# Tuning a helical minibinder against a Saccharomonospora regulator

The starting design is a 90-residue minibinder that lays its first helix across a putative transcriptional regulator from Saccharomonospora.

Target sequence: METSQLLKGVLDLAVLAVLRQGDGYGYDVLRRLRQSGLDEVGDASVYGTLRRLYKAGLLTTYVVASEEGPHRKYYGLNDLGRARLTESATTWRGFAATMERLLGEDP

Starting binder: DNLSEEEEEEIEYLADVMIDRAYENPELRKLARELFRRIREEGLSEEEIIELWLILFEFFLEQEGFSPEQIKKFVELFRIFLRQHPEFLQ

Computed backbone of the complex, before any changes:
Amino acid sequence: METSQLLKGVLDLAVLAVLRQGDGYGYDVLRRLRQSGLDEVGDASVYGTLRRLYKAGLLTTYVVASEEGPHRKYYGLNDLGRARLTESATTWRGFAATMERLLGEDP
Amino acid sequence: DNLSEEEEEEIEYLADVMIDRAYENPELRKLARELFRRIREEGLSEEEIIELWLILFEFFLEQEGFSPEQIKKFVELFRIFLRQHPEFLQ
């Protein structure tokens, strides 16, 4: 099973976790995910996840002015986003613990 | 001249990527700096500002390797988008 298939199930959680560490624009979030070891994540997946989480009311957005180009859109967690991260992390930890038990039972 | 929900989402995605790339890619950054200098300094009308955004978008699409037919289509979709979302031009 490829890492990209595993990522499909947890990309929302990964993006929320990155944003907890600090606000970021789309490419910044992508870069931070890859630096964390999720090398196979692509632009469309990350930008789409950010848009979906924003439409779900979990993120704020704001623009940062620049003298050298267009204003860049940044994303941050709001209170609902932080709550969703906590809930999703708890679910993930329970799932991961179950998987570790199963894998440790291999003959 | 209305965008479907799917067309609007696709154009927003491409525009967001273009904007981020304008800070990473030297050729796109050089063009963006000049166009946005003009937007800040030259007292341009809304339609003139839209045309500058379209120049940047077309260059971006060329660098991404889109076909001439795709570029023509996406440039027209972006024009419609910008006219419907003037807050984007801020």
């Amino acid at each position: 099973m490829e890492t990209s298939q595993l990522l499909k199930g947890v990309l929302d959680l990964a993006v929320l976790a990155v944003l907890r560490q600090g606000d970021g624009y789309g490419y910044d979030v992508l870069r931070r995910l890859r630096q964390s070891g999720l090398d196979e994540v692509g632009d469309a997946s990350v930008y789409g996840t950010l848009r979906r989480l924003y439409k779900a009311g979990l993120l704020t957005t704001y623009v940062v002015a620049s003298e050298e180009g267009p204003h860049r859109k940044y994303y941050g967690l709001n209170d609902l986003g932080r709550a969703r991260l906590t809930e999703s992390a708890t679910t993930w930890r329970g799932f991961a613990a179950t998987m570790e038990r199963l894998l440790g039972e291999d003959p | 001249d209305n965008l479907s929900e799917e067309e609007e989402e696709e154009i927003e995605y491409l525009a967001d990527v273009m904007i981020d790339r304008a800070y990473e890619n030297p050729e796109l950054r050089k063009l963006a700096r000049e166009l946005f200098r003009r937007i800040r300094e030259e007292g341009l009308s809304e339609e003139e500002i839209i045309e500058l955004w379209l120049i940047l978008f077309e260059f971006f699409l060329e660098q991404e390797g889109f076909s001439p037919e795709q570029i023509k289509k996406f440039v027209e979709l972006f024009r419609i988008f910008l006219r419907q979302h003037p807050e984007f031009l801020q």

Along that helix, binder Tyr13, Asp16, Val17 and Asp20 gather around target Tyr47, with salt bridges on either side. The end of the helix joins parts of helices 2 and 3 in holding a target loop that runs from Ser66 to His71.

Every structure here, and every verdict on binding, comes from computation rather than experiment. Each candidate is built from and compared with the reference, meaning the best design so far.

## 1. R33K, F36H and R40Y

Q: What do R33K, F36H and R40Y do together in helix 2?

A: They are predicted to weaken binding greatly. The original side chains line the target loop: Arg33 against Glu68, Phe36 against Gly69 and Pro70, and Arg40 against Glu67. The candidate cannot be placed reliably, so a loosened hold on this loop is only an inference.

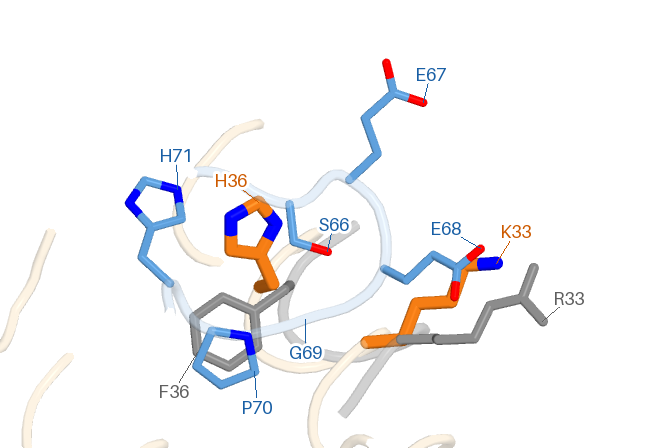
F36H and R33K beside target Ser66 to His71, with old side chains gray, new ones orange and target residues blue. Dashes in these pictures mark polar contacts in a single prediction; a bond that most other predictions lack is treated as absent in the text.

## 2. E24Q

Q: How does the neutral amide of E24Q fare in helix 1?

A: It scores below the reference. Binder Glu24 rests on target Tyr27 and forms a salt bridge with target Arg31. Glutamine has similar reach, which suggests the charge matters, although the new pose is uncertain.

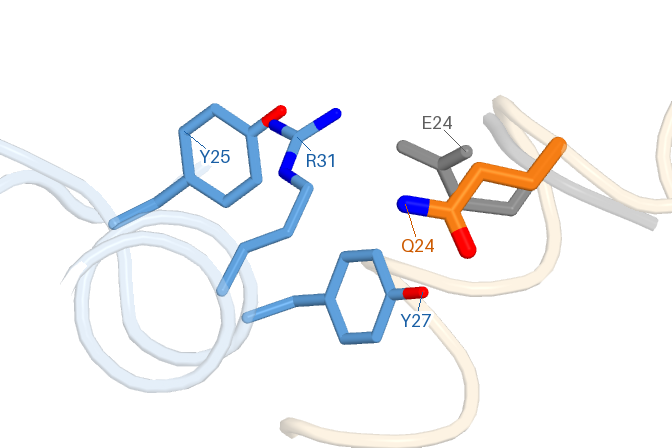
E24Q with target Tyr25, Tyr27 and Arg31.

## 3. D16G, I19V and R21K

Q: What happens when helix 1 takes D16G, I19V and R21K?

A: The candidate is predicted to bind far more weakly. In the reference, binder Asp16 and Arg21 pair with target Lys73 and Asp43, while Ile19 touches target Pro70 and Arg72. Glycine removes a charge and may destabilize the helix, but no dependable pose emerges and no substitution is isolated.

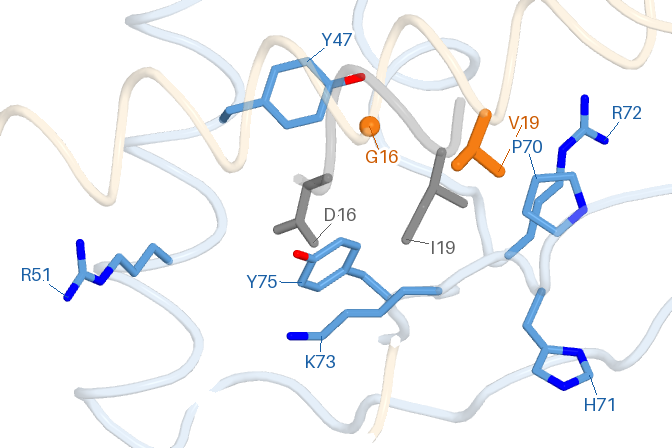
I19V and D16G near target Tyr47, Pro70, Arg72 and Lys73.

## 4. E12T and Y23A

Q: What comes of shortening two helix 1 side chains with E12T and Y23A?

A: The pair scores far below the reference. Threonine cannot reproduce binder Glu12's salt bridge to target Arg51, and alanine lacks the ring that lies against target Ser66, Gly69, Pro70 and Arg72. Either loss could matter, and the candidate's placement is unresolved.

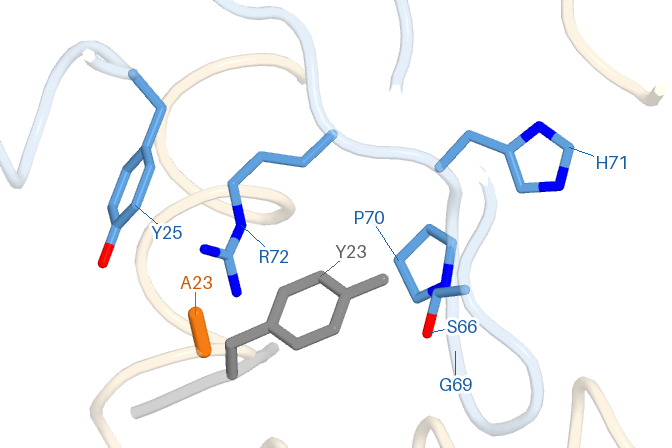
Y23A beside target Ser66, Gly69, Pro70 and Arg72.

## 5. I19T

Q: How does a smaller, polar residue, I19T, affect helix 1?

A: It is predicted to strengthen binding and joins the reference. Isoleucine touches target Pro70 and Arg72, whereas threonine keeps only Pro70. Nearby, binder Asp20 gains hydrogen bonds with target Gly26 and Arg72, and binder Tyr23 with target Gly69. Threonine may let its neighbours settle into better positions.

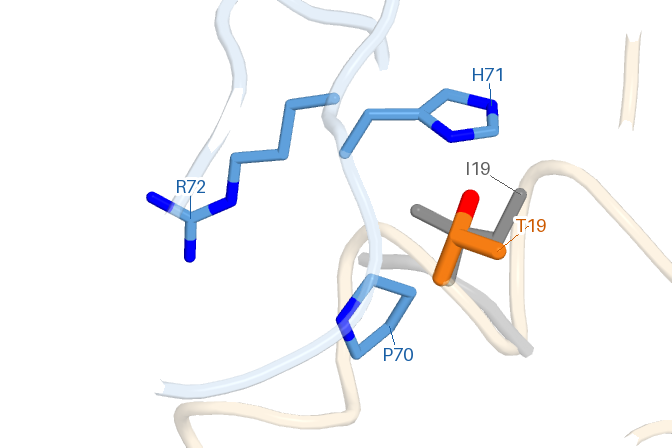
I19T with target Pro70, His71 and Arg72.

## 6. F36N

Q: What if F36N trades a helix 2 ring for an amide?

A: Predicted binding weakens. Asparagine hydrogen-bonds to the backbone of target Gly69 but gives up phenylalanine's packing against Gly69 and Pro70. Binder Tyr23 also loses part of its hold there. This stretch of loop seems to prefer a broad nonpolar partner.

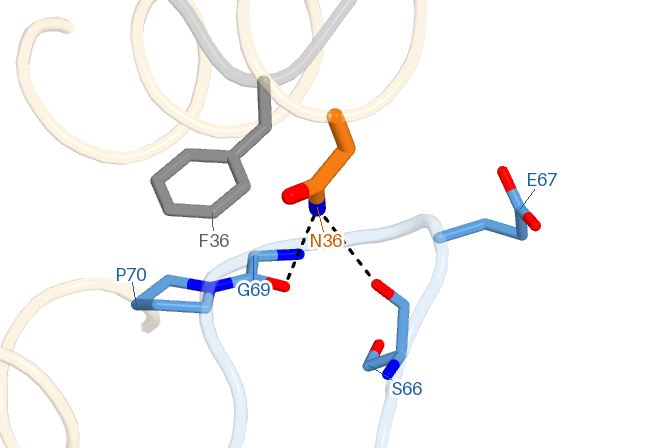
F36N next to target Ser66, Glu67, Gly69 and Pro70.

## 7. R21M

Q: What is the effect of removing a helix 1 charge with R21M?

A: The candidate scores above the reference and replaces it. Methionine stays against target Tyr27 but forfeits arginine's salt bridge to target Asp43, and other binder contacts with target Arg72 disappear. A nonpolar chain may suit the ring, though the contacts alone do not explain the gain.

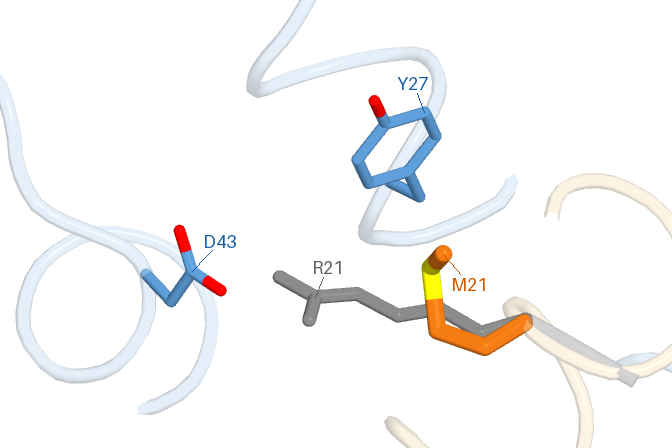
R21M with target Tyr27 and Asp43.

## 8. N2V

Q: How does N2V, in the binder's opening loop, affect the design?

A: Predicted binding is essentially unchanged, and Asn2 stays. Neither side chain makes lasting contact with the target.

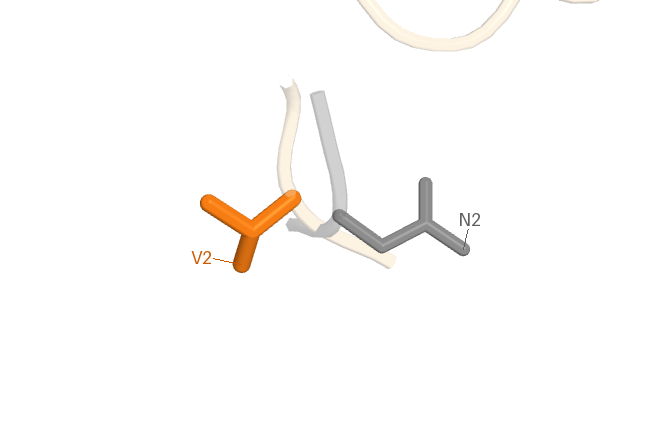
N2V, with no target residue near enough to draw.

## 9. E9I

Q: What does the nonpolar E9I do early in helix 1?

A: It scores about level with the reference and is not kept. Isoleucine still leans on target Arg51 but loses the salt bridge to target Lys55, suggesting that this pairing is dispensable.

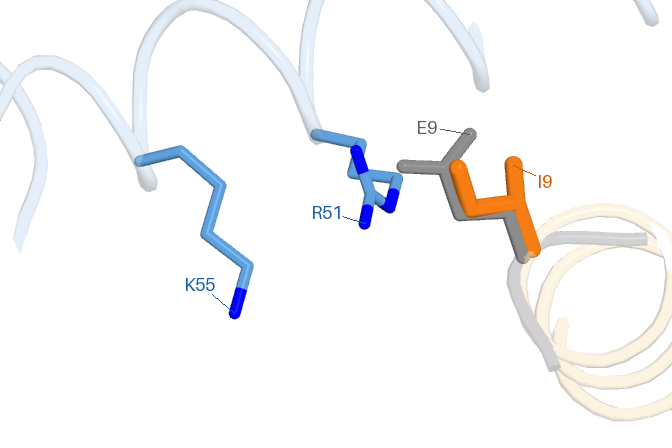
E9I beside target Arg51 and Lys55.

## 10. E24D

Q: How does E24D, with the same charge on a shorter chain, compare?

A: It is predicted to weaken binding sharply. Aspartate keeps a hydrogen bond to target Tyr25 but loses target Tyr27 and Arg31, while binder Met21 and Tyr23 also shed contacts. Taken with E24Q, this suggests the position needs both charge and reach.

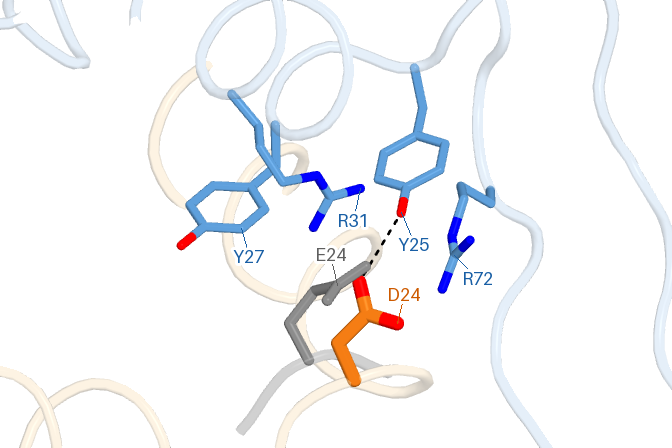
E24D among target Tyr25, Tyr27, Arg31 and Arg72.

## 11. E9L, E12I and T19V

Q: What if E9L, E12I and T19V make helix 1 more hydrophobic?

A: The combination scores below the reference. Binder Leu9 keeps target Arg51 but loses Lys55, Ile12 only grazes its former salt-bridge partner Arg51, and Val19 adds contact with target Arg72. Since E9I is tolerated, positions 12 and 19 are plausible causes, but neither is isolated.

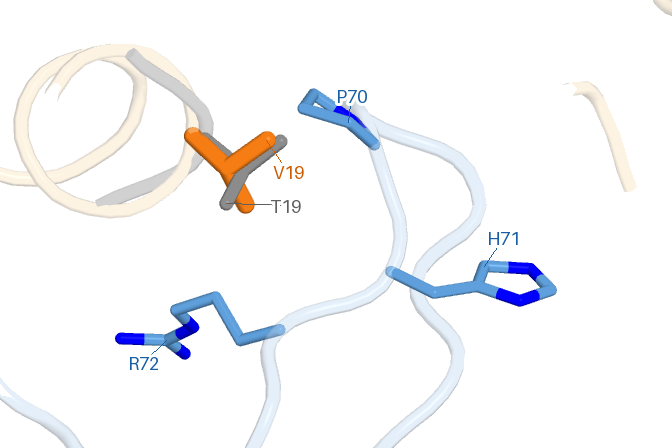
T19V near target Pro70, His71 and Arg72.

## 12. D20G and E24N

Q: What follows when D20G and E24N replace two helix 1 acids?

A: Much weaker binding is predicted. In the reference, binder Asp20 hydrogen-bonds to target Tyr47 and the backbone of Gly26 and Tyr27, which glycine has no side chain to do. Asn24 lacks glutamate's charge and length. Both may contribute, though there is no trustworthy pose to inspect.

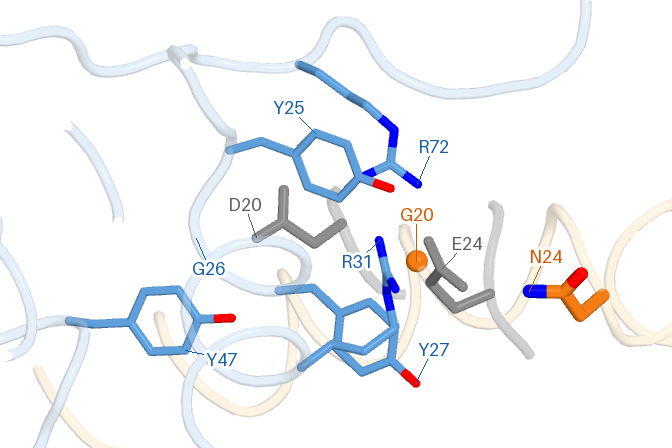
D20G and E24N with target Tyr25, Gly26, Tyr27, Arg31 and Tyr47.

## 13. W53Y and E64K

Q: How do W53Y and E64K play out in helix 3?

A: The candidate is predicted to bind more tightly, and both substitutions carry forward. Binder Tyr53 only brushes target Pro70, where tryptophan sat snugly. Lys64 forms a salt bridge with target Asp43, whereas Glu64 had no steady partner, and binder Tyr13 gains a hydrogen bond to the same aspartate. Charge pairing is a plausible explanation, but the two effects cannot be separated.

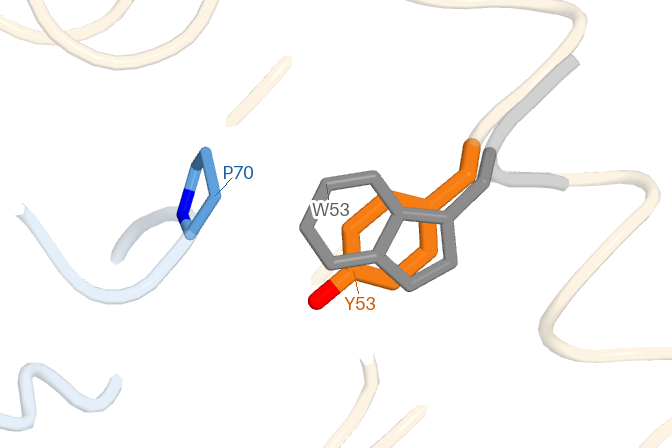
W53Y beside target Pro70.

## 14. D16N, V17Y and A32E

Q: What do D16N and V17Y in helix 1 do alongside A32E in helix 2?

A: They score far below the reference. Binder Tyr17 extends beyond target Tyr47 to Tyr27 and Asp43, and Glu32 presses on the target loop that alanine hardly reached. However, Asn16 loses the salt bridge to target Lys73, and binder Ala22 and Tyr23 lose loop contacts. The missing charge or crowding at the loop may outweigh the additions.

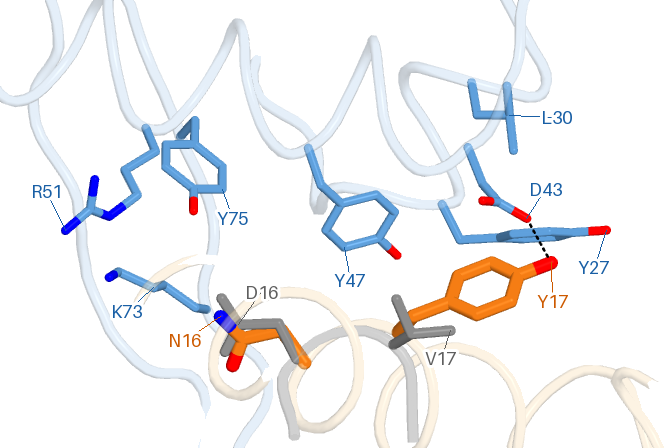
V17Y and D16N with target Tyr27, Asp43, Tyr47 and Lys73.

## 15. M21V, Y23L and R40E

Q: How does the binder respond to M21V, Y23L and R40E?

A: It is predicted to bind more weakly. The pose moves, binder Val21 loses target Tyr27, and Leu23 meets only target Glu68 in place of tyrosine's broad footprint. Binder Glu40 no longer engages target Glu67, possibly because like charges repel. Any of the three could contribute.

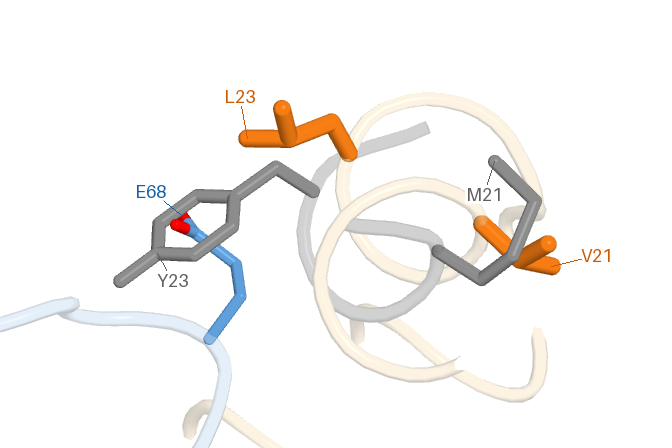
Y23L and M21V with target Glu68, the old binder overlaid on the new pose.

## 16. D20E

Q: What does lengthening an acid with D20E do?

A: Predicted binding weakens greatly. Glutamate forms salt bridges with target Arg31 and Arg72 but abandons the hydrogen bonds to Tyr47 and the Tyr27 backbone. The binder shifts, and its Asp16 parts from target Lys73. Aspartate's shorter reach appears to set the helix's position.

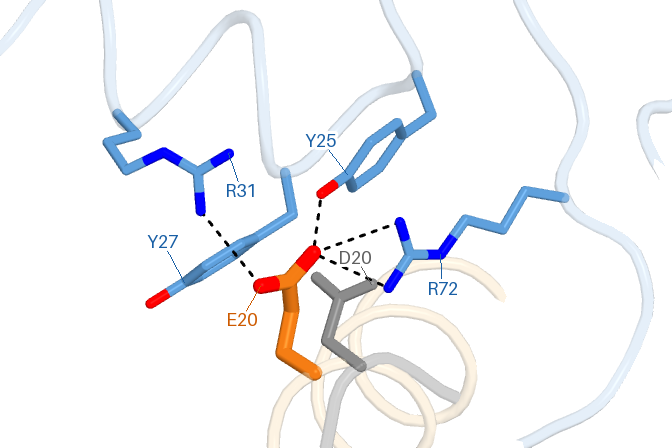
D20E with target Tyr25, Tyr27, Arg31 and Arg72, the old binder overlaid on the new pose.

## 17. R40K

Q: How does R40K compare in helix 2?

A: It scores about the same, so Arg40 stays. Lysine retains the packing and salt bridge with target Glu67 but not the backbone hydrogen bond, suggesting that a long, positive side chain is enough.

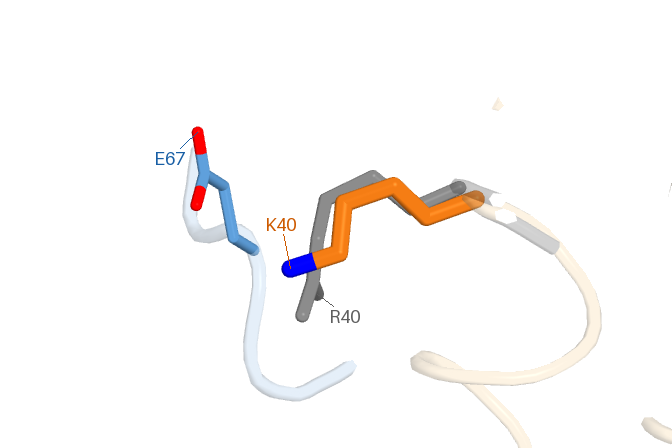
R40K beside target Glu67.

## 18. V17Y, T19Q and Y23H

Q: What results from V17Y, T19Q and Y23H in helix 1?

A: Together they are predicted to strengthen binding, and the candidate becomes the reference. Binder Tyr17 adds target Tyr27 and Asp43 to valine's contact with Tyr47. Gln19 keeps target Pro70 and trades Arg72 for His71, hydrogen-bonding to its backbone. His23 covers less than tyrosine but retains target Gly69, Arg72 and the bond to Pro70's backbone. V17Y also appears in the low-scoring candidate 14, so the credit belongs to the combination.

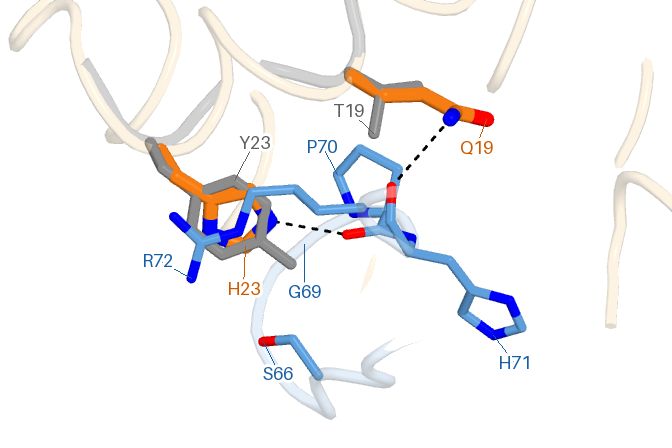
Y23H and T19Q with target Ser66 and Gly69 to Arg72.

## 19. Y13K

Q: What happens when Y13K swaps a helix 1 ring for a positive charge?

A: The candidate scores far below the reference. Lysine forms a salt bridge with target Asp43 and still touches Tyr47, but loses Ala44. The binder moves, taking its Asp16 away from target Tyr47 and Lys73. The ring probably helps seat the helix.

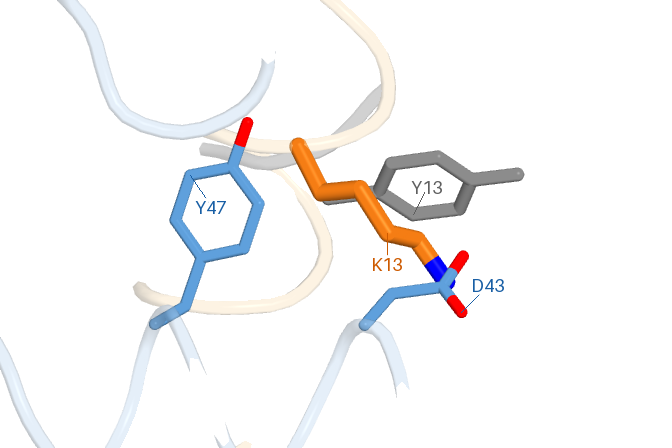
Y13K with target Asp43 and Tyr47, the old binder overlaid on the new pose.

## What this target wants from a binder

The best design is candidate 18, which scores far above the start and has a confidently predicted interface. It carries V17Y, I19Q (by way of threonine), R21M, Y23H, W53Y and E64K.

Final binder: DNLSEEEEEEIEYLADYMQDMAHENPELRKLARELFRRIREEGLSEEEIIELYLILFEFFLEQKGFSPEQIKKFVELFRIFLRQHPEFLQ

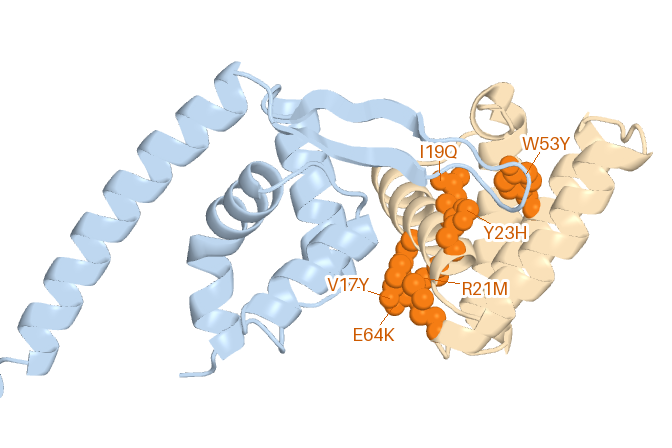
The final complex, with the target pale blue, the binder pale orange and side chains that differ from the start as orange spheres.

The predictions favor a first helix fitted closely to target Tyr25, Tyr27 and Tyr47. On the binder, single substitutions support an aromatic Tyr13, a short acidic Asp20, a longer acidic Glu24 and methionine over arginine at position 21. Binder Asp16, paired with target Lys73, also looks worth keeping, although it is only changed in combinations.

At the target loop, they favor a nonpolar ring at binder position 36 and a positive side chain at 40. Combinations support a hydrogen-bonding ring at 23, tyrosine at 17 and lysine at 64 facing target Asp43. Polar residues at 19 do well, threonine alone and glutamine in combination.

The predictions argue against glycine in the contact helix, resizing the acids at 20 and 24, and trading the rings at 13 or 36 for a polar contact. A new salt bridge is not expected to help if the helix must leave its seat to make it.